# Antibody Fv designs against an Rrf2 family regulator

The target was an Rrf2 family transcriptional regulator from a Poribacteria bacterium.

Target sequence: MGGTQMHLSAKLKYALCAMLELGLQHRNQFISVTTLSEKRSIPGPFLEKLLLELKRAGLTVSRRGPDGGYSLALPPDEIRIGDIFTAVDGPVNFSEGFELQESSEICGFFAELEQEVRDVLNTKTLHELCCHARKIKRLPQPTHSHPFSI

Starting Fv, numbered sequentially along each chain: VH: QVQLQESGPGLVKPSETLSLTCTVSGYFSGPGFSLGWIRQPPGKGLEWIGSIRRNGSTSYNPSLKTRVTISVDTSKNQFSLKLSSVTAADTAVYYCARLRFYYDGGGYYFDDENNIWGQGTMVTVSS VL: QSALTQPPSASGSPGQSVTISCTGTSSDVRDLDSVSWYQQHPGKAPKLMIYEVDRRASGVPDRFSGSKSGNTASLTVSGLQAEDEADYYCSSSLGDGRLVFGGGTKLTVL

Modelled complex:
């Protein structure tokens, strides 16, 4: 591997995918872990733990039984993208890597930058992400993808 | 583990303002939570006072609405109750709670399985 | 003047079943789809027993069950034991962010 890159953790990527799928469901339908796992290609045991973390953070609700599963706790326009980040990975932290180098002037600069990124994430909602996803589904698919295969 | 602890004066004089603080240890609040107060007069039942959401939205018991203020201090992981113009009828055990709620497409409802209550504090209104 | 009405008391002998009712008295609580039941022993905070009408909270024995019919919800305690002697409260969401409690029922084990 090359050096460390600034990218979303696998856990956060799966959380965003799960929250997106729940947000795309028509209103507050409950979707089973199995169905969500299949739709988003997330390993079932990992997804179950992830949905519980999202529930503990107030982003999802669950119901037991054959008609149960998970749903959003709030309308998508009341869920900030930053809420999802906080629920699974904690706050954005660019400066954590610089702690090993012990450079205070760099850490301070990136601490301010981290706050700006958090502010931006908190101005974006899951509704906006859902709208973006629906818009992409209306566009012609790239030549390397065939999403409607049986 | 999330724990809630009420604090404030145990004795309040009539016509004054009852003021209580709830301190939350652990995860304070989030988008699907509200912070609320419930009371119980001695030998009587539970009474919902009100709650406040992270977005500042409040929901108050109509019978108390003109006298109640609930506020949040996120820097201290605290929220408070102020009840003005108290009488002996306001003597009660006061509980704070972190309440889980959700929107089901038609309204906002509490998910009581995920609610957390404080231990309660007795407040007596007496001269 | 609660929107939920409970009998003030109920009683039964050990091993018997007791049912406590909770009736919605206003249009705001007529549906009762969100009814919860709390148990409260003296000097303690209420403990959730049943939520969403008939779902048992974690750690609650299956001798506690909930149901509803029309505008009345019911808590049934079967196999009554001495430790079940407590006050029991129903509660309901009003759909606008408010919560109401019933007046409470004192359950006595004879």
């Amino acid at each position: 591997m090359g050096g460390t890159q600034m990218h979303l953790s696998a856990k956060l990527k799966y959380a965003l995918c799960a929250m997106l799928e729940l947000g795309l469901q028509h209103r507050n339908q409950f979707i089973s872990v199995t169905t969500l796992s299949e739709k988003r290609s997330i390993p079932g045991p990992f997804l179950e733990k992830l949905l519980l973390e999202l529930k503990r953070a107030g982003l999802t609700v669950s119901r037991r039984g054959p008609d149960g599963g998970y749903s959003l706790a709030l309308p998508p326009d009341e869920i900030r993208i930053g809420d999802i980040f906080t629920a699974v990975d904690g706050p954005v932290n660019f400066s954590e890597g610089f702690e090993l180098q012990e450079s205070s002037e760099i850490c301070g600069f990136f601490a301010e930058l981290e706050q700006e990124v958090r502010d931006v994430l908190n101005t974006k909602t899951l509704h906006e992400l859902c709208c973006h996803a629906r818009k992409i589904k209306r566009l012609p698919q790239p030549t390397h993808s065939h999403p409607f295969s049986i | 583990q999330v724990q809630l602890q009420e604090s404030g004066p145990g004795l309040v004089k009539p016509s004054e303002t009852l003021s209580l603080t709830c301190t939350v240890s652990g995860y304070f609040s989030g988008p699907g939570f509200s912070l609320g107060w419930i009371r119980q007069p001695p030998g009587k039942g539970l009474e919902w006072i009100g709650s406040i959401r992270r977005n500042g939205s409040t929901s108050y018991n109509p019978s108390l609405k003109t006298r109640v203020t609930i506020s949040v201090d996120t820097s201290k992981n605290q929220f408070s109750l102020k009840l003005s113009s108290v009488t002996a009828a306001d003597t009660a055990v006061y509980y704070c709670a972190r309440l889980r709620f959700y929107y089901d497409g038609g309204g906002y409802y509490f998910d009581d399985e995920n609610n957390i209550w404080g231990q309660g504090t007795m407040v007596t209104v007496s001269s | 003047q609660s929107a939920l009405t409970q009998p003030p008391s109920a009683s039964g002998s050990p091993g018997q079943s007791v049912t406590i009712s909770c009736t919605g008295t206003s249009s705001d609580v007529r549906d009762l789809d969100s009814v919860s039941w709390y148990q409260q022993h003296p000097g303690k905070a209420p403990k959730l027993m049943i939520y969403e009408v008939d779902r048992r909270a974690s750690g609650v024995p299956d001798r506690f069950s909930g149901s509803k019919s029309g505008n009345t919800a019911s808590l049934t305690v079967s196999g009554l034991q001495a430790e079940d002697e407590a006050d029991y409260y129903c509660s309901s969401s009003l759909g606008d962010g408010r919560l109401v409690f019933g007046g409470g029922t004192k359950l006595t084990v004879l």

All structures and binding effects described here were inferred by computation, not observed in experiments.

## The heavy-chain loops

Design 1 made the heavy substitution R54W in CDR-H2. The baseline, still the starting Fv, could not be placed reliably on the target, so Arg54 had no assignable contacts. The variant's predicted engagement faded. Its placement was also uncertain, leaving the cost of trading a positive charge for an aromatic ring unexplained.

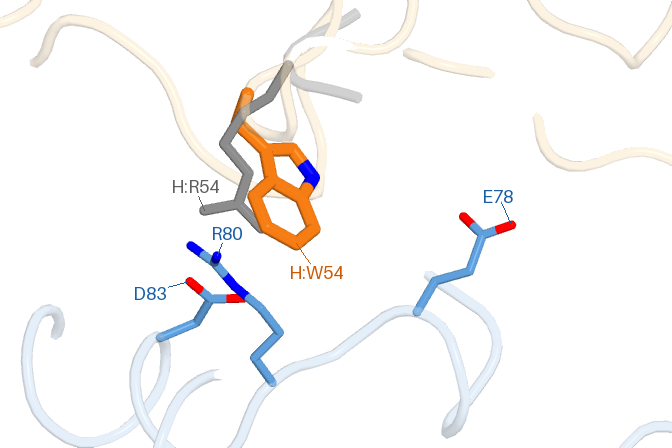
Heavy R54W with target Glu78, Arg80 and Asp83, showing the old side chain in gray, the new one in orange and target residues in blue. In every panel, a dashed line is a polar contact in that particular model; the text counts only contacts that most of the models share.

Design 2 introduced heavy P31A in CDR-H1, where the proline's partners were likewise unknown. Predicted binding weakened relative to the baseline. No dependable pose emerged, although losing proline's ring may have loosened the loop.

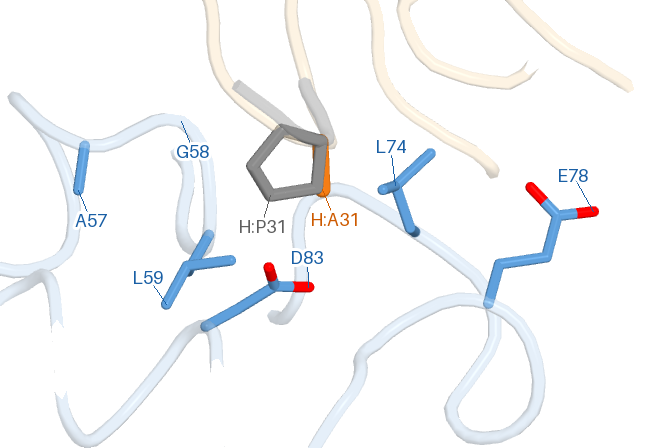
Heavy P31A with target Leu59, Leu74 and Asp83.

Design 3 enlarged another CDR-H1 residue of unknown contacts through heavy F33W. It underperformed the baseline in the prediction. Its position remained unresolved, so any penalty from the larger ring was conjecture.

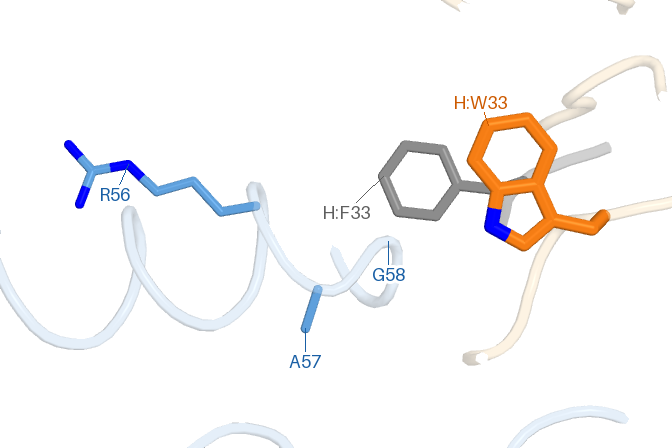
Heavy F33W with target Arg56, Ala57 and Gly58.

Design 4 applied heavy R100F to a CDR-H3 arginine with no established partners. This lowered the expected affinity. Phenylalanine lacks arginine's charge and hydrogen-bond donors, but there was no trustworthy pose to show whether that mattered.

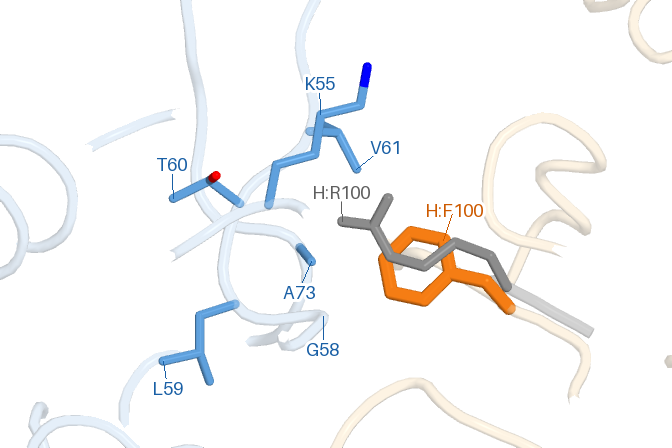
Heavy R100F with target Lys55, Val61 and Ala73.

Design 5 carried heavy Y27Q in CDR-H1, again without known contacts for the old residue. Modelled engagement remained about steady, and the substitution was not kept. With neither version securely placed, this said little about the ring's value.

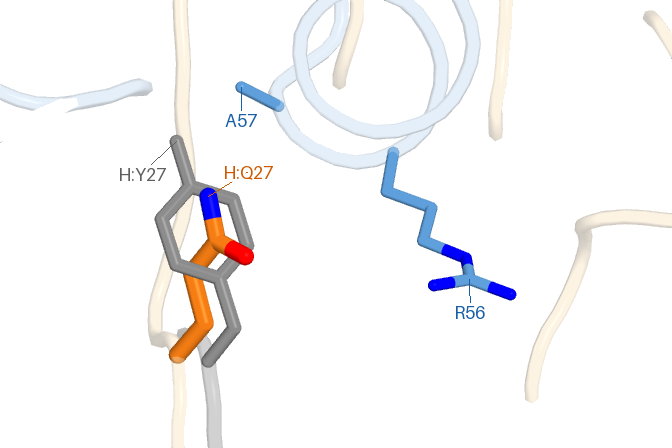
Heavy Y27Q with target Arg56 and Ala57.

Design 6 returned to the unplaced CDR-H1 proline with heavy P31N. The computed binding was weaker than the baseline's. The pose stayed uncertain, but poorer results with both alanine and asparagine suggested that proline's backbone constraint was useful.

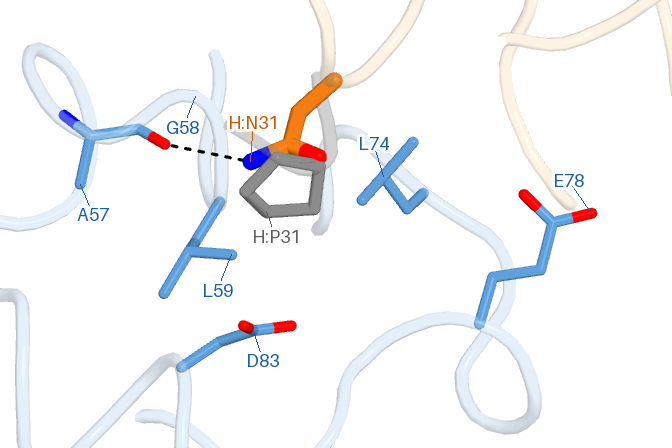
Heavy P31N with target Leu59, Leu74 and Asp83.

Design 7 made heavy F101L in CDR-H3, replacing a ring whose contacts were undetermined. It was predicted to outperform the baseline and took its place. The Fv now had a credible pose, with Leu101 just grazing target Ala73 and Leu74. Such light contact hardly explained the gain; the smaller side chain perhaps let the loop settle against the target.

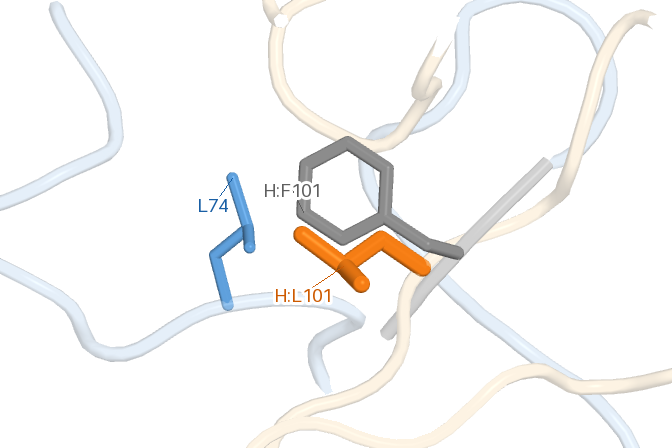
Heavy F101L with target Leu74.

## CDR-H1 and the flank of CDR-H3

Design 8 introduced heavy F33E. In the new baseline, Phe33 rested against target Ala57 and Gly58, where a helix gives way to a loop. The substitution sharply lowered predicted affinity, and the model no longer placed the Fv reliably. These small residues offer a charged group little compensation for shedding water. Given the earlier tryptophan result, the site probably suited a nonpolar ring of phenylalanine's size.

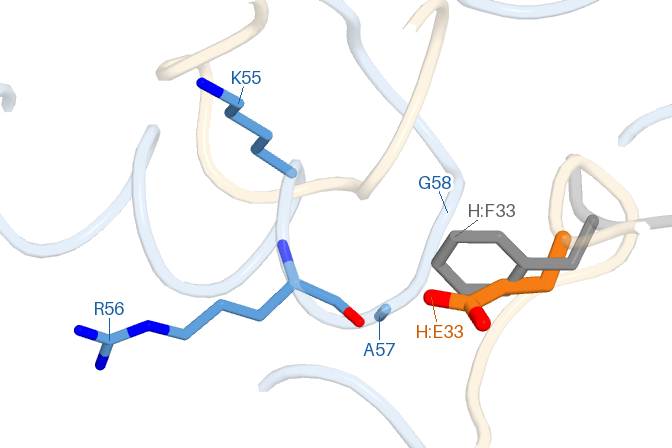
Heavy F33E laid onto the earlier design's pose, with target Lys55, Arg56, Ala57 and Gly58.

Design 9 tried heavy P31L, where the proline nestled against target Leu59, Leu74 and Asp83. Predicted engagement fell steeply, and the defined pose disappeared. Small, polar and larger hydrophobic replacements had all fared worse, suggesting that proline's compact shape and rigidity mattered more than hydrophobicity alone.

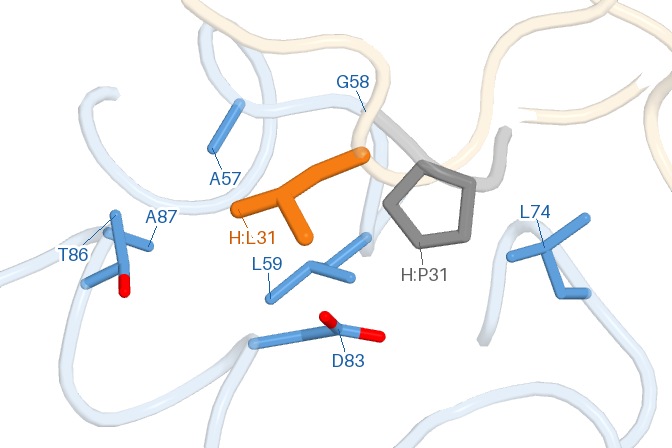
Heavy P31L with target Leu59, Leu74 and Asp83.

Design 10 made heavy N114A in CDR-H3, where Asn114 only brushed target Lys55. Computed binding was essentially unchanged, and the baseline stood. Ala114 made no lasting contact. Heavy Glu113 gained a salt bridge with Lys55, while light Arg56 lost a backbone hydrogen bond to target Arg64, and these changes may have offset each other.

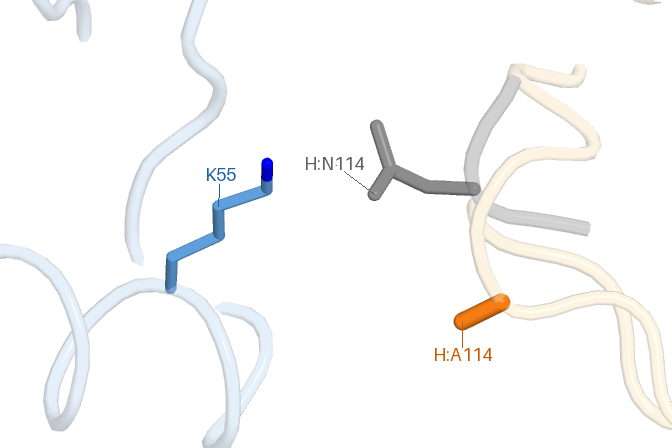
Heavy N114A with target Lys55.

Design 11 introduced heavy L35Y at a CDR-H1 position with no consistent target contact. It outperformed the baseline computationally and was carried forward with F101L. Tyr35 also stayed clear of the target, so contacts did not explain the improvement. It may have supported the binding loops from within the Fv.

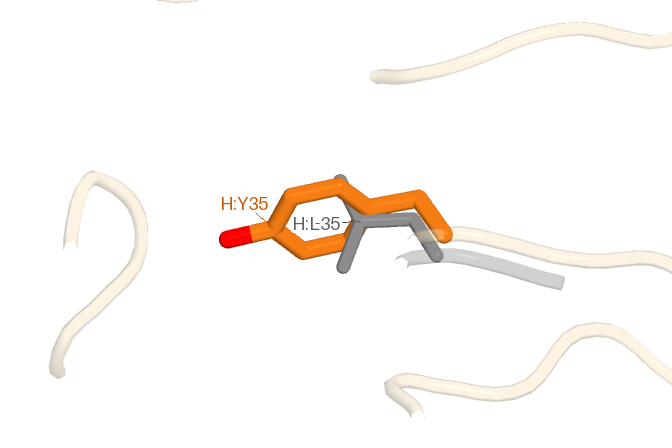
Heavy L35Y, with no target residue near enough to be drawn.

## Backbone and charge contacts

Design 12 made heavy Y103P in CDR-H3. Tyr103 formed a backbone-to-backbone hydrogen bond with target Ala73 and lay against Pro75. The substitution reduced expected affinity. Pro103 only skimmed target Asn28, Val61 and the stretch from Leu72 to Pro75. Heavy Tyr108 also lost its packing on Leu74 and Glu78 and its hydrogen bond to Glu78. Proline has no amide hydrogen and restricts the backbone, so it plausibly disrupted the pairing and shifted the loop.

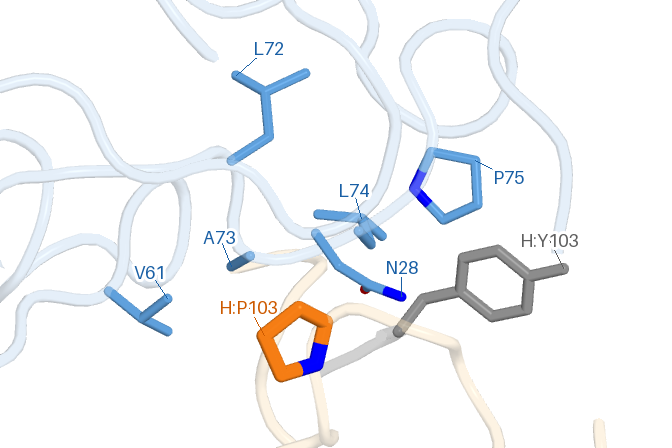
Heavy Y103P with target Asn28, Val61, Ala73, Leu74 and Pro75.

Design 13 placed heavy G32Y in CDR-H1, where the glycine's backbone was hydrogen-bonded to that of target Gly58. Modelled engagement dropped heavily, and no reliable pose remained. Such a close approach between main chains probably left no room for tyrosine, or required a conformation that glycine adopts more easily.

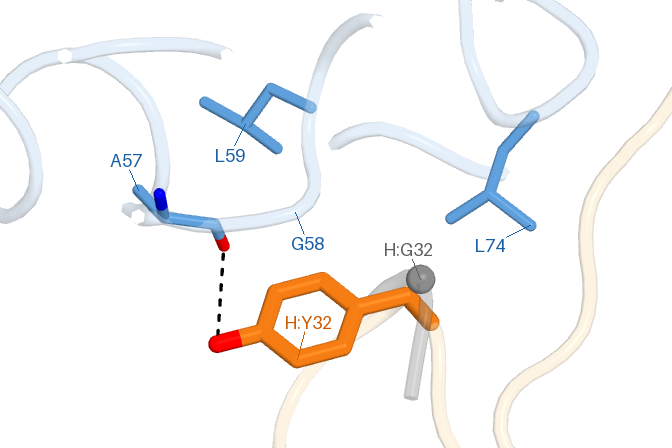
Heavy G32Y with target Ala57, Gly58, Leu59 and Leu74.

Design 14 introduced heavy R54T in CDR-H2. Arg54 formed a salt bridge with target Asp83 while sitting near the similarly charged Arg80. Predicted binding was much weaker than the baseline's, and the Fv's placement became uncertain. Neither threonine nor the earlier tryptophan could supply a salt bridge, suggesting that attraction to Asp83 outweighed repulsion from Arg80.

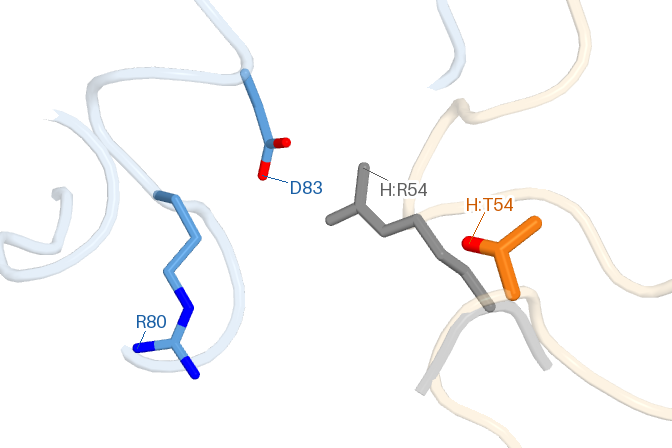
Heavy R54T with target Arg80 and Asp83.

## CDR-H3 at the target's Val61 strand

Design 15 made heavy Y102M, replacing a ring that lay across target Val61 and Ala73. It fell short of the baseline in the prediction. Met102 retained only the Val61 contact. Heavy Arg100 gained packing against target Lys55, but heavy Tyr108 no longer packed against Glu78. A broad, rigid ring likely spanned this nonpolar patch better than a flexible chain.

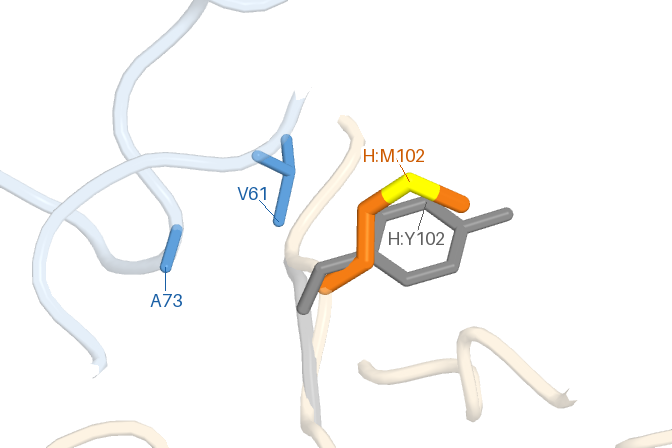
Heavy Y102M with target Val61 and Ala73.

Design 16 introduced heavy D111L, where the aspartate had no persistent target partner. The substitution greatly raised predicted affinity and was kept. Leu111 packed against target Val61. It probably extended the hydrophobic contact beside heavy Tyr102 while removing a charge poorly suited to that surface.

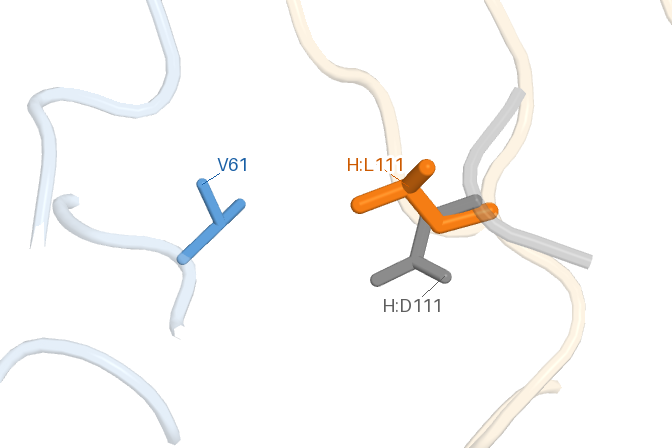
Heavy D111L with target Val61.

## The assembled interface

The best design overall was design 16, combining heavy L35Y, F101L and D111L. It had a confidently modelled interface and was predicted to bind far better than the starting Fv.

Final sequence: VH: QVQLQESGPGLVKPSETLSLTCTVSGYFSGPGFSYGWIRQPPGKGLEWIGSIRRNGSTSYNPSLKTRVTISVDTSKNQFSLKLSSVTAADTAVYYCARLRLYYDGGGYYFLDENNIWGQGTMVTVSS VL: QSALTQPPSASGSPGQSVTISCTGTSSDVRDLDSVSWYQQHPGKAPKLMIYEVDRRASGVPDRFSGSKSGNTASLTVSGLQAEDEADYYCSSSLGDGRLVFGGGTKLTVL

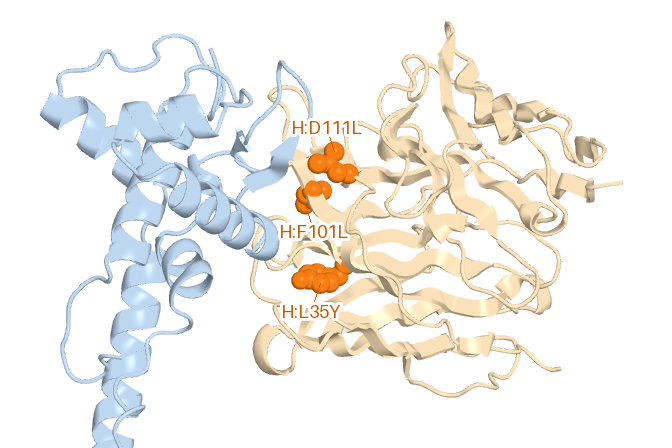
The whole final complex, with the target in pale blue, the binder in pale orange and side chains that differ from the start as orange spheres.

## What the target wants from a binder

The predictions favored nonpolar coverage of target Val61, with leucine at heavy 111 and an aromatic ring at heavy 102 that also reached Phe30 and Ala73. Heavy Tyr103 paired with Ala73's backbone, and heavy Tyr108 covered Leu74 and Pro75 while hydrogen-bonding to Glu78. Heavy Arg100 packed against Lys55 and Val61 and donated a hydrogen bond to Lys55's backbone.

Around target Ala57 to Leu59, they favored a close-fitting CDR-H1 with rigid Pro31, side-chain-free Gly32 and aromatic Phe33. Heavy Leu101 and Tyr35 appeared to help indirectly.

Target Asp83 called for a long, positive side chain at heavy 54. The final model also paired heavy Arg53 with Glu78, and heavy Glu113 and light Tyr51 with Arg64, though those binder positions were never varied.

The predictions argued against replacing heavy Pro31, Arg54 or Arg100, adding bulk at heavy 32 or 33, putting negative charge at heavy 33 or 111, and using methionine at heavy 102 or proline at heavy 103.